# Substitutions in a minibinder against a DUF3800 protein

The target is a DUF3800 domain-containing protein from Actinomycetes.

Target sequence: MRIVYADESAHLNLLYVIGALVADDDAVGHLQSSLDRIGQIVAHEVEGFDPTTEFHAYDMFHGERAWDSVPVGLRVKASVLTAKAIARSGATFILRGLDMPRLEQRYRYPFPPHELAFAQALETADEHLARLGERAIVVADEHHTAEDGRRRFRRMRADTLAGYSGRRITNLVDTVYFGPSHHSRLLQAADVATYFMCRRHWKPIREEDARARPHIAKIVNLIWSCTARDYVWPNS

Starting binder: GLKELNAELRALLDSGDETPETVKEISKLMFAIIGDKMFDDIPPDDEFEDLYDRVYDVLMKNDPKTAEIVRRVANR

All structures and binding outcomes here are computed predictions, not assay results.

## F39Y and Y52F

Do the binder substitutions F39Y and Y52F together favour binding or disfavour it?

Result: They are predicted to favour it. In helix 2, Y39 keeps phenylalanine's packing against target K77 and V80 and its backbone hydrogen bond to K84. Position 52, in helix 3, has no stable target contact either way. The contacts do not explain the gain, and neither substitution can be credited alone. This variant becomes the baseline, the design to build on and compare against.

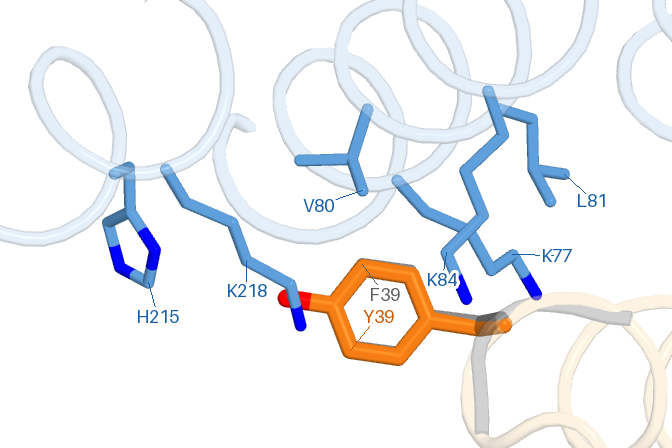
F39Y, with the old side chain gray, the new one orange, and target residues including K77, V80 and K84 blue. Throughout, dashed lines are the polar contacts of just the one model drawn; the description keeps to bonds found in a majority of the models.

## A32Y

Would A32Y be considered an affinity-maturing change?

Result: No, it sharply erodes predicted affinity. Both side chains lie against target E45, but binder K28 loses E45 and binder I69 loses target H44, although Y39 gains target L81. The bulky ring may shift how helix 2 sits. The baseline keeps A32.

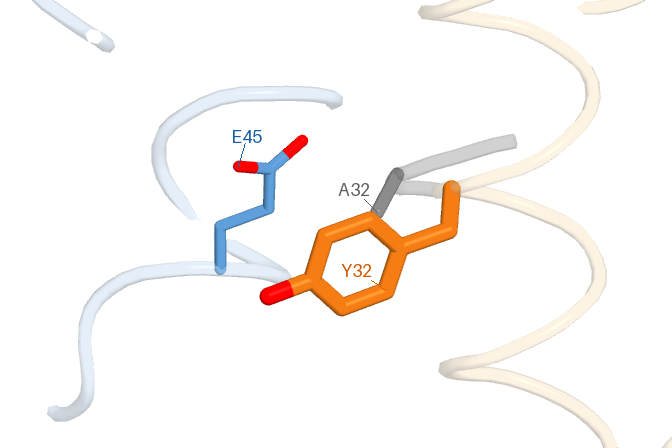
A32Y beside target E45.

## Y39E

Is the Y39E variant likely to gain or lose affinity for the target?

Result: It is expected to lose affinity. Glutamate retains the contacts with target K77 and K84, and binder M38 adds a backbone hydrogen bond to K84, but packing against target V80 disappears. Despite the nearby lysines, an aromatic ring seems more useful here than a negative charge. Y39 stays.

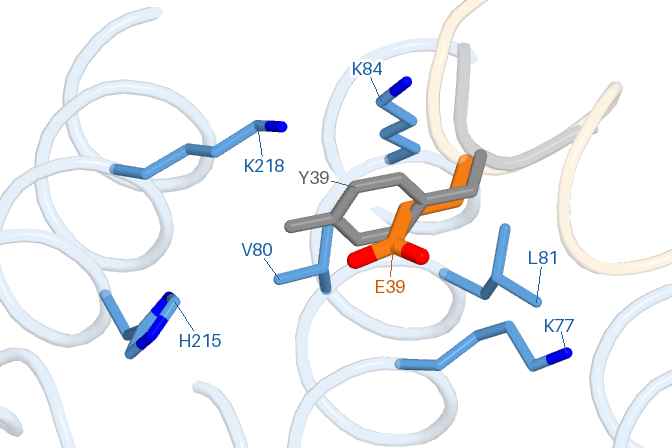
Y39E near target K77, V80 and K84.

## E25R

Does E25R favour binding or disfavour it?

Result: Neither, the prediction suggests. This helix 2 position makes no lasting target contact with either side chain, which may be why reversing its charge matters little. The baseline keeps E25.

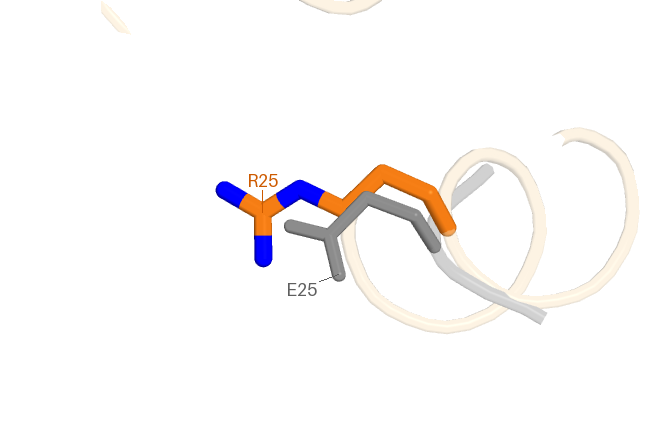
E25R, with no target residue close enough to draw.

## M60Q

Would M60Q count as an affinity-maturing change?

Result: Yes, it is predicted to mature affinity. A polar amide replaces a hydrophobic side chain in helix 3, but neither engages the target steadily, so the contacts leave the improvement unexplained. Q60 joins the baseline.

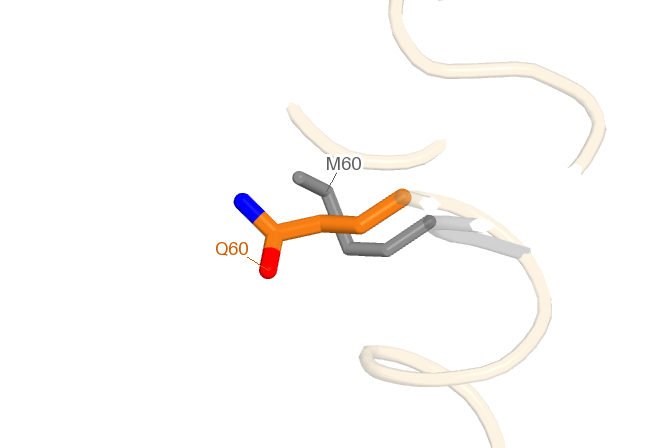
M60Q, with no target residue in drawing range.

## K65E

Is the K65E variant likely to gain or lose affinity?

Result: Likely neither; predicted affinity roughly holds. This charge reversal is in helix 4, at a position with no consistent target contact before or after. It is not carried forward.

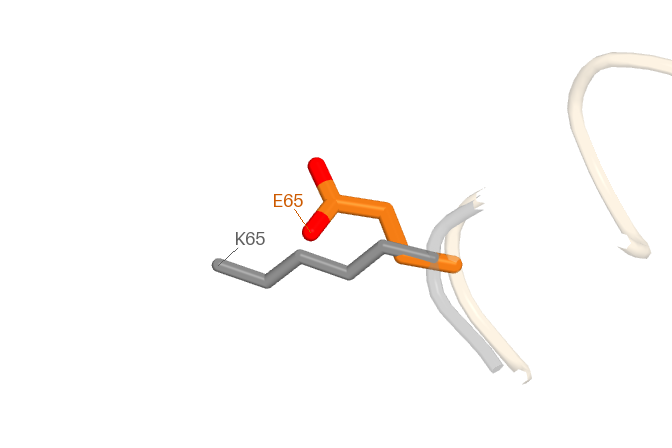
K65E, with no target residue near enough to show.

## F31Y

Does F31Y favour binding or disfavour it?

Result: It strongly disfavours predicted binding. The helix 2 ring still rests on target I41 and H44 and adds a hydrogen bond to H44, while binder Y39 gains target L81. However, binder K28 and A32 both lose target E45. Accommodating the hydroxyl may displace the helix, costing more than the hydrogen bond returns. F31 stays.

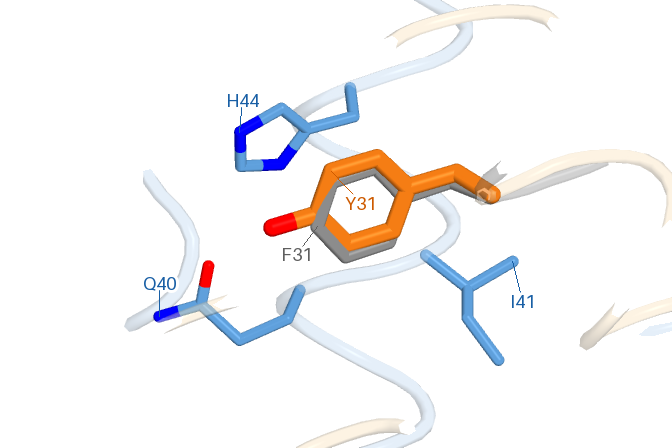
F31Y beside target Q40, I41 and H44.

## I69K

Would I69K be considered affinity-maturing?

Result: No, modelled affinity falls steeply. From helix 4, isoleucine packs against target Q40 and H44, whereas lysine only grazes them. A flexible, charged side chain probably cannot replace that compact hydrophobic surface. The baseline retains I69.

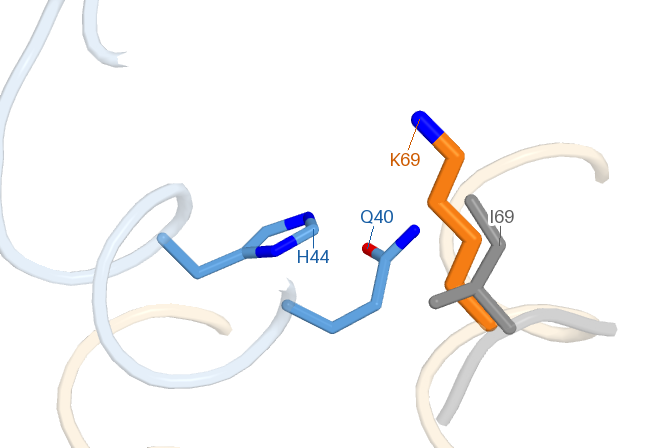
I69K beside target Q40 and H44.

## Y39F and V73I

Is a variant combining Y39F and V73I likely to gain or lose affinity?

Result: A large loss is predicted. F39 keeps tyrosine's contacts and adds target L81. In helix 4, I73 keeps target R37 and Q40 but loses I41. Isoleucine may fit poorly, or the tyrosine hydroxyl may be missed; this variant cannot separate the two. Neither substitution is kept.

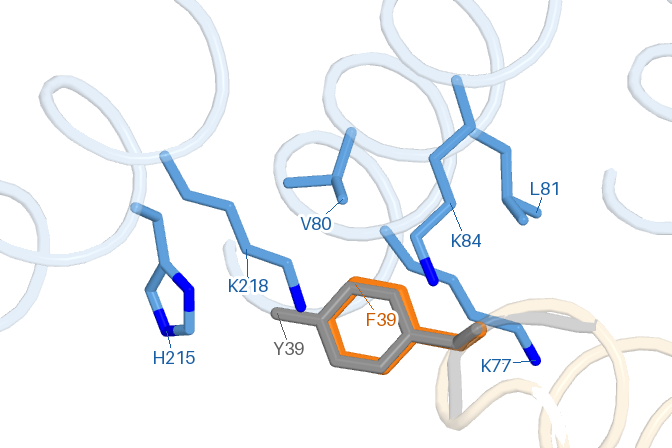
Y39F near target K77, V80, L81 and K84.

## V73M

Does V73M favour binding or disfavour it?

Result: It is predicted to disfavour it heavily. Methionine preserves valine's contacts with target R37, Q40 and I41, and binder Y39 gains target L81. Yet binder F31 loses target I41, and binder K28 and A32 lose target E45. The longer side chain may push helix 2 out of position. V73 stays.

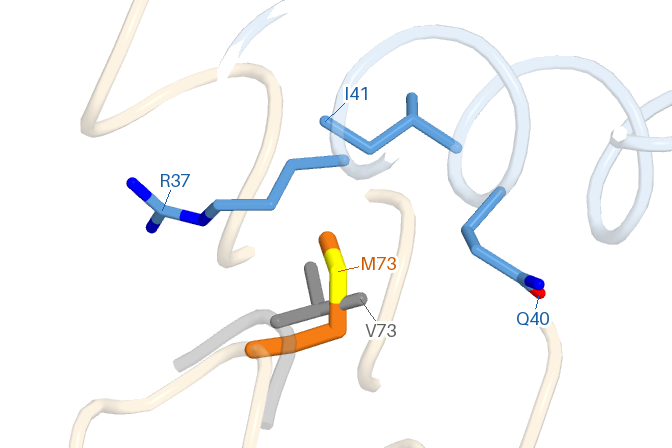
V73M beside target R37, Q40 and I41.

## F31T

Would F31T be an affinity-maturing change?

Result: No, it severely erodes computed affinity. Phenylalanine covers target I41 and H44, and small, polar threonine presumably cannot span that surface. The variant cannot be placed reliably on the target, so its contacts are unknown. The baseline is unchanged.

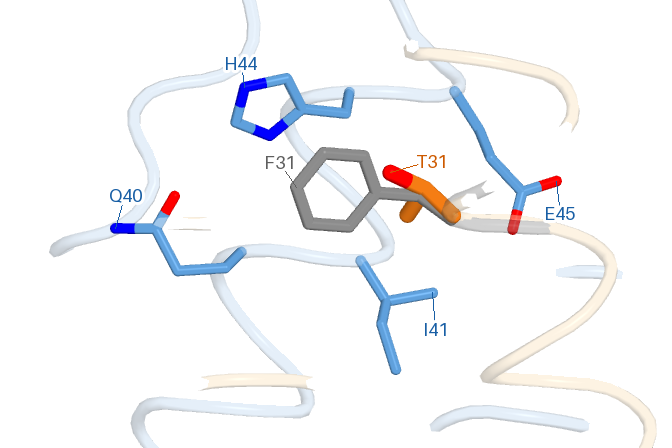
F31T, laid onto the baseline's pose, with target Q40, I41, H44 and E45.

## D41W and N75A

Is a variant with D41W and N75A likely to gain or lose affinity?

Result: It is expected to lose a great deal. Both positions lie in binder loops, where D41 forms salt bridges with target K84 and R88 and N75 only brushes target R37. Removing the acidic group is a plausible cause, but the substitutions come together and the variant's placement is uncertain. Both are discarded.

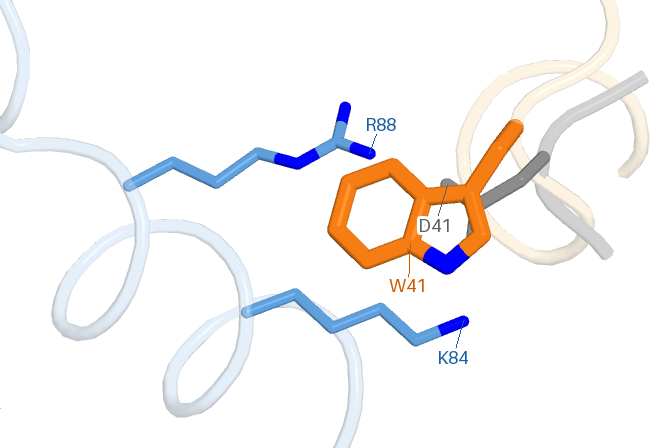
D41W with target K84 and R88.

## K28R

Does K28R favour binding or disfavour it?

Result: It favours predicted binding. Both side chains reach from helix 2 to pack against target E45. Arginine's broader charged group may suit that glutamate better, though no new contact confirms this. R28 enters the baseline.

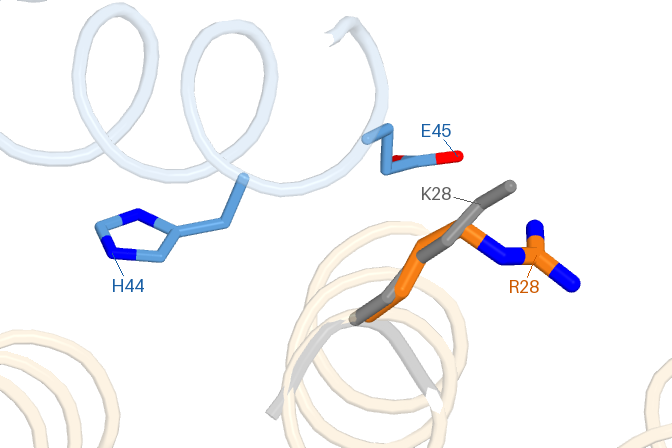
K28R beside target H44 and E45.

## F31M

Would F31M be considered affinity-maturing?

Result: No, it erodes predicted affinity. Methionine holds target I41 and H44 and adds Q40, while binder V73 gains packing against target R37. However, binder A32 loses target E45, and I69 loses target H44. A flexible hydrophobic chain seems only a partial replacement for the flat ring. F31 remains.

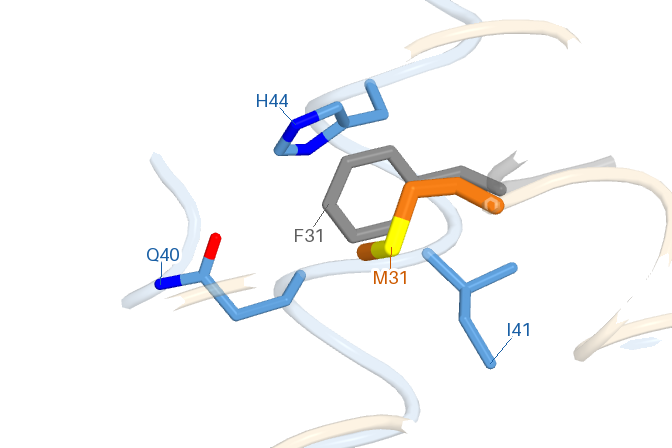
F31M beside target Q40, I41 and H44.

## R28G and D36E

Is a variant with R28G and D36E likely to gain or lose affinity?

Result: Modelled affinity drops sharply. In helix 2, E36 preserves aspartate's salt bridge to target K77, but G28 gives up target E45. Binder A32 also loses E45, and I69 loses target H44. Glycine removes a side chain and can loosen a helix, making it the likelier cause, though a cost from E36 cannot be excluded. Neither is adopted.

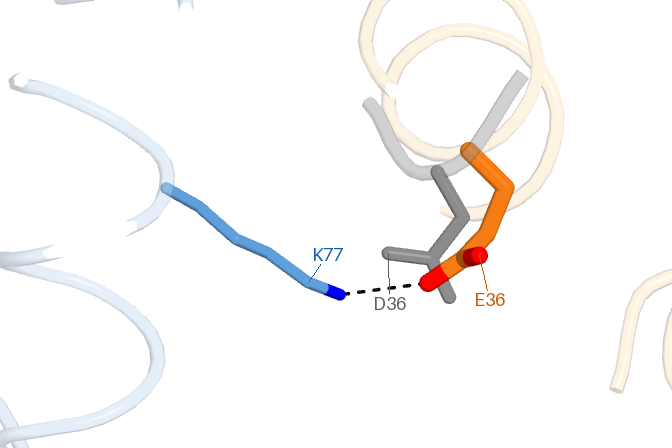
D36E beside target K77.

## V73A

Does V73A favour binding or disfavour it?

Result: It strongly disfavours it in the prediction. Alanine keeps the backbone hydrogen bond to target R37 but appears too short to reach Q40 and I41. Binder A32 and I69 lose target E45 and H44, respectively. New packing by F31 on target Q40 and Y39 on target L81 does not compensate. V73 stays.

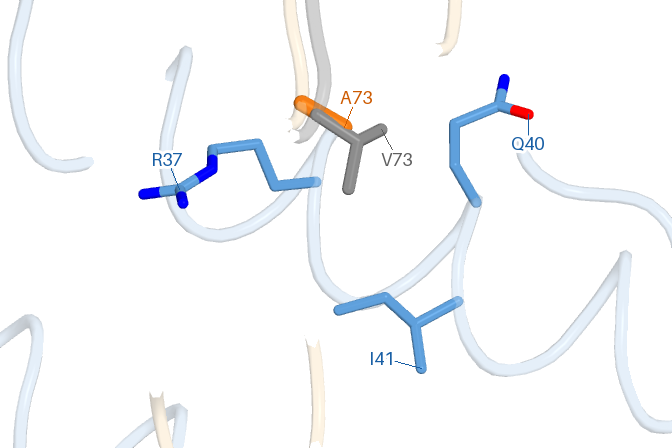
V73A beside target R37, Q40 and I41.

## The final design

The best design carries K28R, F39Y, Y52F and M60Q. It is predicted to bind far better than the starting binder, with a confidently modelled interface.

Final binder: GLKELNAELRALLDSGDETPETVKEISRLMFAIIGDKMYDDIPPDDEFEDLFDRVYDVLQKNDPKTAEIVRRVANR

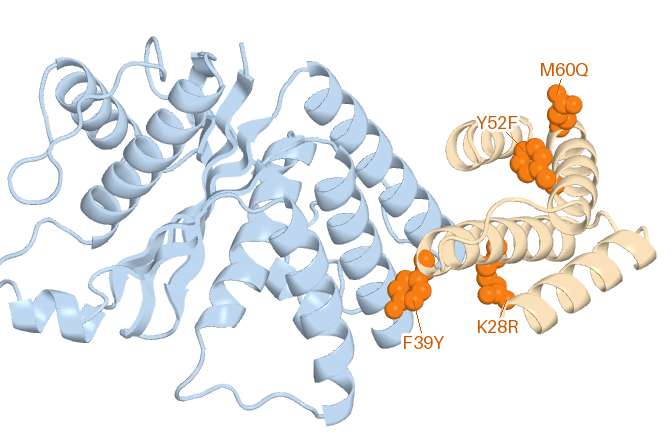
The final complex, with the target pale blue, the binder pale orange and side chains that differ from the start as orange spheres.

## What this target wants from a binder

The predictions favour closely fitted hydrophobic side chains against target Q40, I41 and H44. Binder position 31 prefers phenylalanine to methionine, and strongly to tyrosine or threonine. Position 69 prefers isoleucine to lysine, and position 73 prefers valine to both smaller alanine and longer methionine. Beside target E45, they favour arginine at 28 and a small alanine at 32.

Binder position 39 suits an aromatic ring against target K77 and V80. The best design also retains M38 against target R37, I41 and L81, and salt bridges from binder K24 to target E47, D36 to K77, and D41 to K84 and R88, though no variant isolates their contributions.

The predictions argue against adding bulk at 32, placing an acid at 39, or stripping side chains that already pack well. A new contact is no guarantee of improvement, since several poorer variants gain one while losing packing at target E45 or H44.